Student: The target is a bacterial CSD domain-containing protein: MQKGIIKKIDYIKGFGFILTEDEDEVFFNFRDVHPKFKNKVFKEGETVGFDLKREMKGDRAINLRQV

The starting nanobody, numbered sequentially along its chain, is: QVQLVESGGGLVQPGGSLRLSCVASGFTSSSDSGASYGWFRQAPGKEREGLSRINYRSGSTTSYSDSVKGRFTISRDNAKNTVYLQMNSLKPEDTAVYYCARFVPDYIGGGYGDYWGQGTQVTVSS

Computed backbone of the complex, before any changes:
Amino acid sequence: MQKGIIKKIDYIKGFGFILTEDEDEVFFNFRDVHPKFKNKVFKEGETVGFDLKREMKGDRAINLRQV
Amino acid sequence: QVQLVESGGGLVQPGGSLRLSCVASGFTSSSDSGASYGWFRQAPGKEREGLSRINYRSGSTTSYSDSVKGRFTISRDNAKNTVYLQMNSLKPEDTAVYYCARFVPDYIGGGYGDYWGQGTQVTVSS
Repeated sequence: MQKGIIKKIDYIKGFGFILTEDEDEVFFNFRDVHPKFKNKVFKEGETVGFDLKREMKGDRAINLRQV
Repeated sequence: QVQLVESGGGLVQPGGSLRLSCVASGFTSSSDSGASYGWFRQAPGKEREGLSRINYRSGSTTSYSDSVKGRFTISRDNAKNTVYLQMNSLKPEDTAVYYCARFVPDYIGGGYGDYWGQGTQVTVSS
């Protein structure tokens, strides 16, 4: 599990970006929020936990969670 | 207008080195979020091969194909909006057109949007 700060979130389109400790912005989609937190309204500036999924063309945050 | 321009290709002898540059322009700061850059190559009669990838903003995440690992190094200079590929210990089989690509997350489809440069020729020959 890594931690980061939600930098941007679009509630209508269902995605956002997390600012990591390395100053990367990692994409997440609401479908990738951890199931236990599916009803939580995440906010910009909030510190969250996540797992990093490394794909051929980029990285994604999955299992987004409250910390 | 979005543009990727490769440079630094040329003719080099086996065992030599080259540094390729990829200058990105026309991207907004919001389009940099989650973006990454990759180097690819395509030799005559072969399929395009992925070589390396780097997360543009920090450069903290890199990867390399087995064919170039240990010989090629990807890096970046954010001040110049430039991504580099340092190629050492070049072999004749490295002869190809080298392409820079930029990938951005597709927030609807779960995939990536691709932007490609026009390529730069690298020829490794005696």

Tutor: All structures and binding outcomes here are computed predictions, with no experiments behind them.

Student: Would R53Y, in the binder's CDR2, be predicted to help or hurt the interaction?

Tutor: Hurt. It trades a flexible positive side chain for a neutral aromatic one, but neither version has a reliable pose, so contacts cannot explain the loss. The starting design remains the parent sequence.

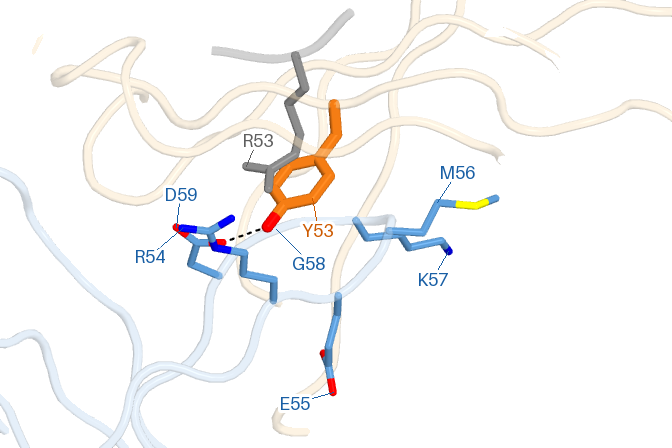
Binder mutation R53Y is shown near target residues R54 to D59, with the old side chain gray, the new one orange and the target blue. These views use one predicted model apiece and draw its polar contacts as dashes; the text counts only contacts that most of the models share.

Student: Can a candidate with S36N in CDR1, S58N in CDR2 and I108T in CDR3 out-bind the parent sequence?

Tutor: Yes, by a large predicted margin, and a credible pose emerges. Binder N36 hydrogen-bonds to the backbone of target K57, and binder T108 uses its own backbone to bond to target K13. Binder N58 finds no steady partner. The mutations arrive together, so none gets individual credit, and all three carry forward.

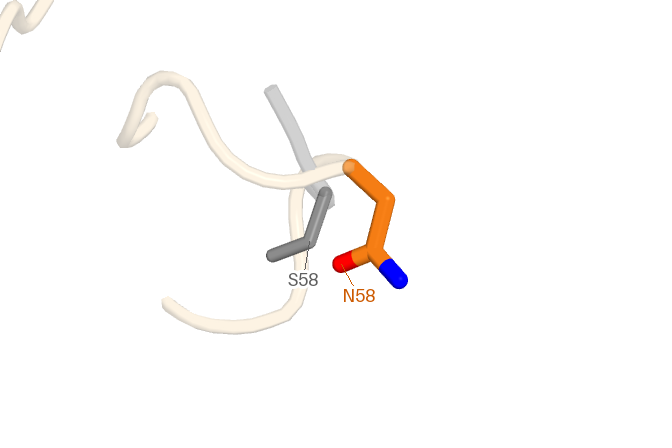
Binder mutation S58N is shown with the old binder overlaid on the new pose and no target residue close enough to draw.

Student: With G110F in CDR3, does the binder become less sticky toward the target?

Tutor: Yes, far less sticky in the prediction. Binder G110 grazes target F15 and F27, and with phenylalanine there the pose becomes uncertain. An added ring might seem to suit those aromatic neighbors, but the loop probably needs glycine's small size or backbone freedom.

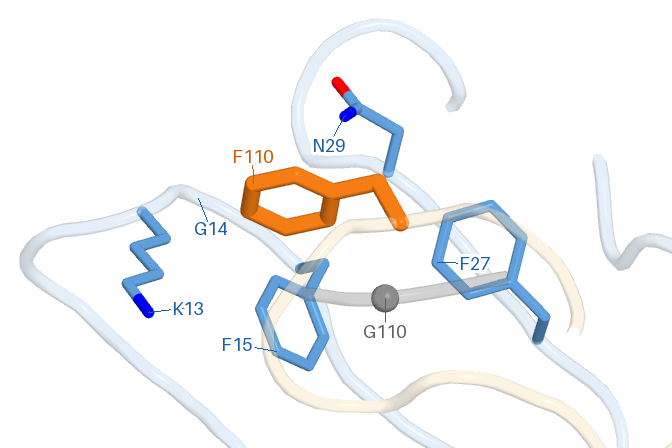
Binder mutation G110F is overlaid on the parent pose near target K13, F15 and F27.

Student: Do T61G in CDR2, with Y107D and D114W in CDR3, disrupt association?

Tutor: Yes, predicted association is severely disrupted, with no dependable pose left. In the parent sequence, Y107 hydrogen-bonds to target K7 and E25 and rests against K8 and F17. Binder D114 forms a salt bridge with target K57, while binder T61 only brushes target R54. Losing the ring or the charge pair could matter, but their effects are not separated.

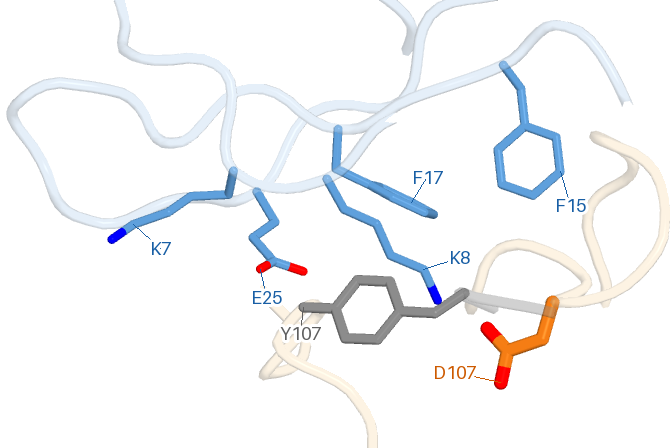
Binder mutation Y107D is shown with target K7, K8, F15, F17 and E25.

Student: Would G34H in CDR1, together with T108W and G110L, help or hurt?

Tutor: Hurt, and badly, the prediction says. Binder G34 lightly touches the target's acidic E23, D24 and E25, binder T108 bonds to target K13, and binder G110 skims target F15 and F27. With all three enlarged, no convincing pose remains, possibly through crowding.

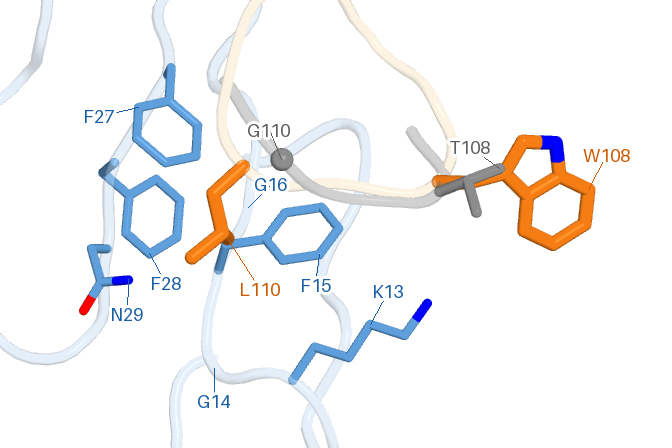
Binder mutations G110L and T108W are overlaid on the parent pose near target K13, F15 and F27.

Student: Can the N36W candidate out-bind the parent sequence?

Tutor: No, it is predicted to fall far short. Binder N36 bonds to the backbone of target K57, whereas the tryptophan version cannot be placed reliably. This spot seems to suit a small polar group that can approach the target's main chain.

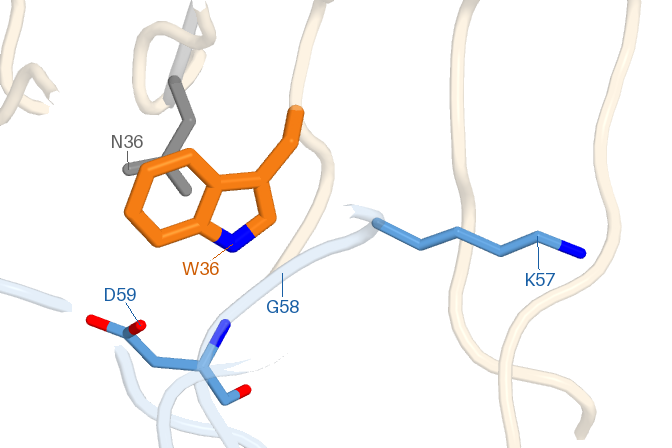
Binder mutation N36W is shown beside target K57, G58 and D59.

Student: With Y112W in CDR3, does the binder become less sticky?

Tutor: No, it is predicted to become stickier. Tryptophan keeps tyrosine's packing against target F17, F27, K57 and G58 and adds E25, while giving up hydrogen bonds to the target backbone at E25, F27 and D59. The broader ring may cover this aromatic patch well enough to compensate. Elsewhere, binder R57 gains a salt bridge with target E23, and binder S33 loses its bond to target E25. Y112W joins the parent sequence.

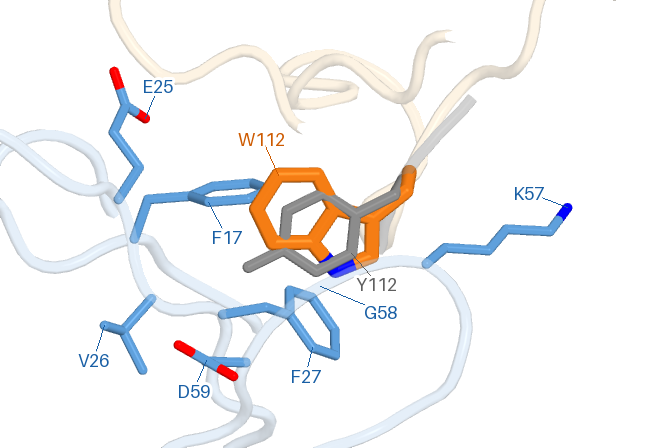
Binder mutation Y112W is shown among target F17, E25, F27, K57 and G58.

Student: Does combining T61G with the CDR3 mutations F103D and G110Y disrupt association?

Tutor: Yes, modelled association suffers greatly, and the pose is no longer trustworthy. Binder F103 lies against target K57, and aspartate offers a complementary charge but removes the ring. Binder T61 has only glancing contacts to lose. G110Y again puts bulk beside target F15 and F27, though the blame cannot be assigned to it alone.

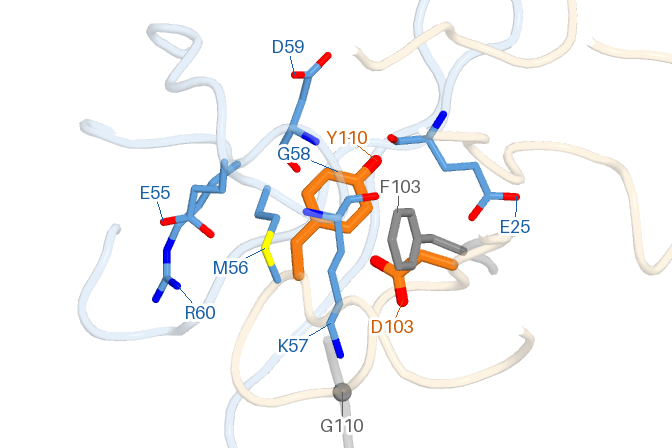
Binder mutations G110Y and F103D are overlaid on the parent pose, with target residues including E25, M56 and K57.

Student: Would N36S, with R57S in CDR2 and G111L in CDR3, help or hurt?

Tutor: Hurt, with a large predicted loss. Binder S36 keeps the bond to target K57's backbone. Binder S57 exchanges the salt bridge to target E23 for hydrogen bonds to D24 and E25's backbone. Binder position 111 goes from grazing target F17 and F27 to grazing R60. The pose shifts, and despite some new contacts, binder P105 leaves target F17 and E25, and binder Y107 loses its bond to target K7.

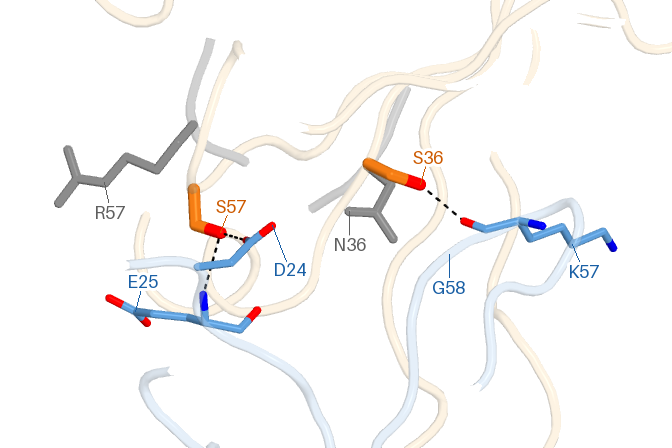
Binder mutations R57S and N36S are shown near target D24, E25, K57 and G58, with the old binder overlaid on the new pose.

Student: Can the N58S candidate out-bind the parent sequence?

Tutor: Yes, it is predicted to. Where asparagine has no steady contact, the restored serine nestles against target D22 and hydrogen-bonds to D24 through both side chain and backbone. Its short hydroxyl side chain plausibly fits this acidic stretch better. Binder S33 also gains bonds to target K7 and E25, and binder R53 settles against target M56. N58S carries forward, showing that a successful combination can contain a mutation worth undoing.

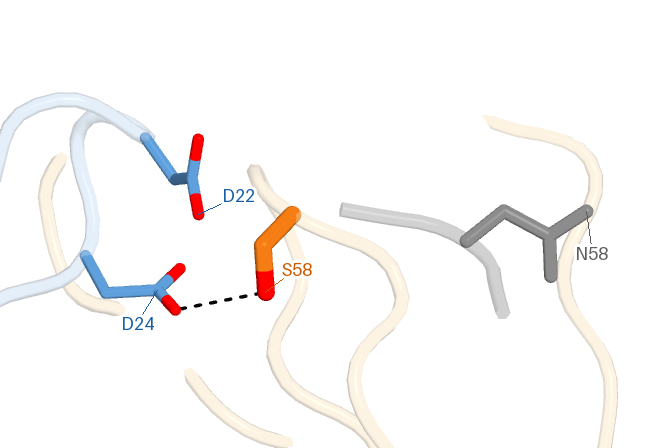
Binder mutation N58S is shown beside target D22 and D24, with the old binder overlaid on the new pose.

Student: With Y107W, T108Q and G109L in CDR3, does the binder become less sticky?

Tutor: Yes, it is expected to be much less sticky. Binder W107 still meets target K8 and F17 but lacks tyrosine's hydrogen bonds to K7 and E25. Binder Q108 keeps the backbone bond to target K13, and binder L109, like glycine, only skims target K13 and F15. Bonds from binder S33 to target E25 and binder S60 to target R54 also disappear. The missing tyrosine hydroxyl is one possible cause.

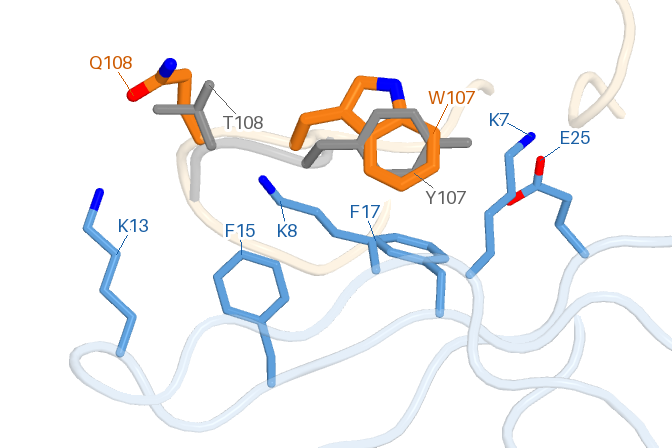
Binder mutations Y107W and T108Q are shown with target K7, K8, K13, F17 and E25.

Student: Does G111V disrupt association?

Tutor: Yes, strongly, as computed. Glycine sits lightly against target F17 and F27, whereas valine just reaches target R60. Binder S33, N36 and N55 lose hydrogen bonds to target K7, K57 and D59, respectively, suggesting that a CDR3 change can unsettle the other loops' contacts.

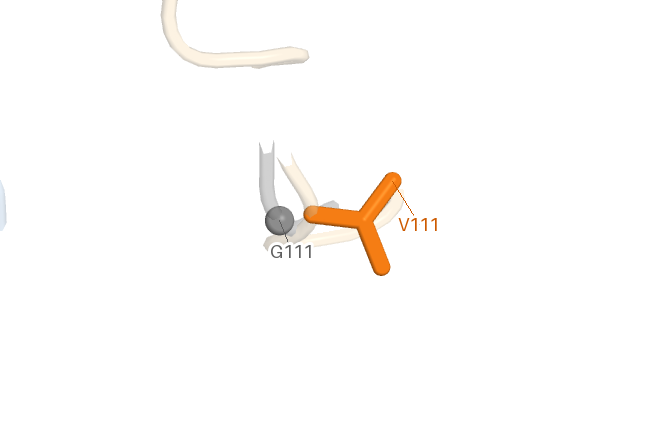
Binder mutation G111V is shown with the old binder overlaid on the new pose and no target residue within drawing range.

Student: Would G111S help or hurt?

Tutor: Hurt, with a steep predicted drop. The light contact with target F17 and F27 gives way to an unresolved pose. Since even serine is poorly tolerated, the loop may need a backbone shape or close approach that glycine allows.

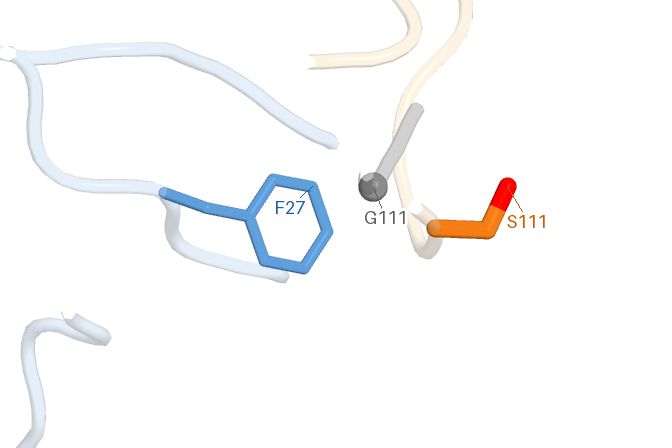
Binder mutation G111S is overlaid on the parent pose beside target F27.

Student: Can a candidate with T108W alone out-bind the parent sequence?

Tutor: No, its predicted binding is far weaker. Tryptophan leans on target K13 in place of threonine's backbone hydrogen bond, and the pose shifts. New packing appears on the target's aromatic patch, but binder S33 and N55 lose bonds to target K7 and D24, respectively. The bulk probably pushes the binder out of register.

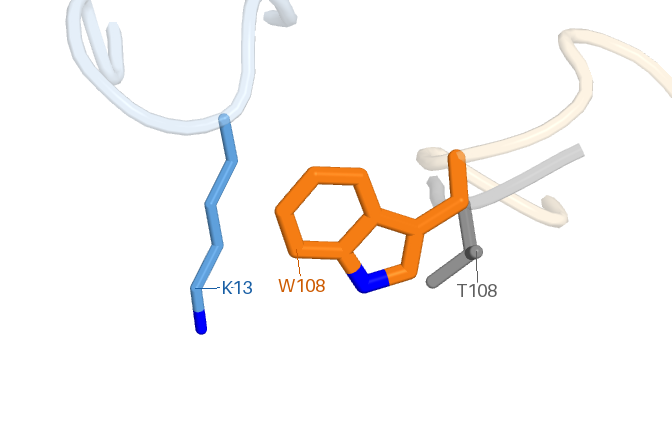
Binder mutation T108W is shown beside target K13, with the old binder overlaid on the new pose.

Student: With G111E, does the binder become less sticky?

Tutor: Yes, much less so in the model. Glutamate leaves target F17 and F27 and merely brushes R60, forming no salt bridge despite the opposite charge. Binder S33 and N36 lose their bonds to target K7 and K57, as with valine, again pointing to a need for glycine.

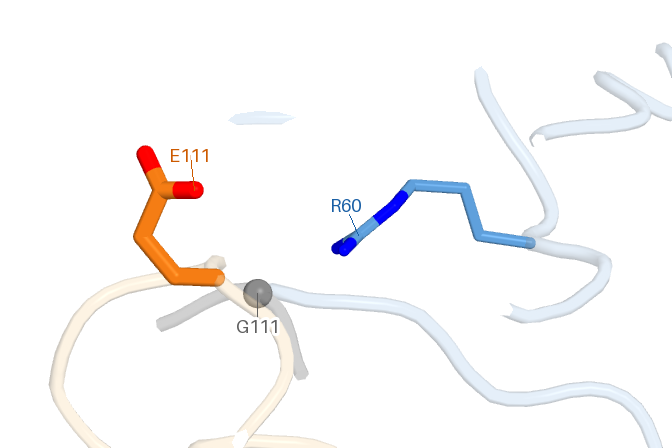
Binder mutation G111E is shown near target R60, with the old binder overlaid on the new pose.

Student: Does D114S disrupt association?

Tutor: No, predicted association is about the same. The salt bridge with target K57 becomes a hydrogen bond, so a neutral polar partner seems sufficient. The parent sequence keeps D114.

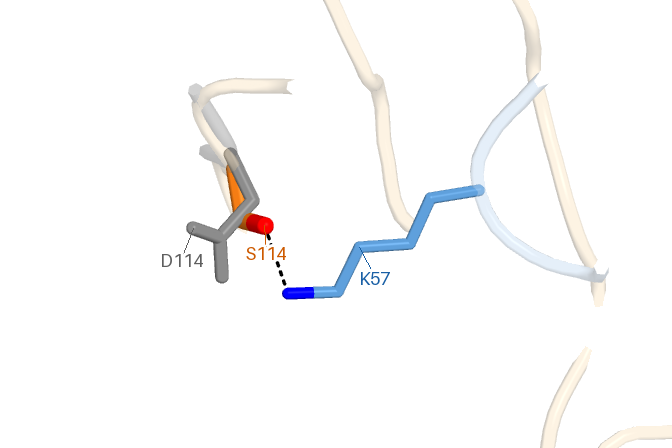
Binder mutation D114S is shown beside target K57.

Student: Which design comes out best overall?

Tutor: The one carrying S36N, I108T and Y112W, which has a confident modelled interface and far better predicted binding than the start: QVQLVESGGGLVQPGGSLRLSCVASGFTSSSDSGANYGWFRQAPGKEREGLSRINYRSGSTTSYSDSVKGRFTISRDNAKNTVYLQMNSLKPEDTAVYYCARFVPDYTGGGWGDYWGQGTQVTVSS

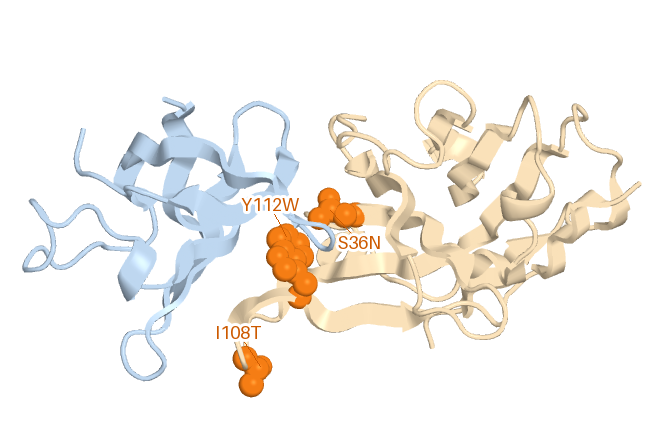
The final complex shows the target in pale blue and the binder in pale orange, with side chains that differ from the start as orange spheres.

Student: What does this target want from a binder?

Tutor: The predictions favor rings over its exposed aromatic and lysine side chains: binder W112 against target F17, F27 and K57, binder P105 on target F17, and binder F103 on target K57. Binder Y107 combines such packing with hydrogen bonds to target K7 and E25.

Around these, they favor compact polar residues: binder N36 at target K57's backbone, binder T108 at target K13, and binder S33, N55 and S58 along the target's acidic D22 to E25 stretch. Binder R53 pairs with target D59, while binder position 114 accepts aspartate or serine.

They favor keeping binder G110 and G111, and avoiding tryptophan at binder positions 36 and 108. A glycine that hardly touches the target does not necessarily mark space to fill.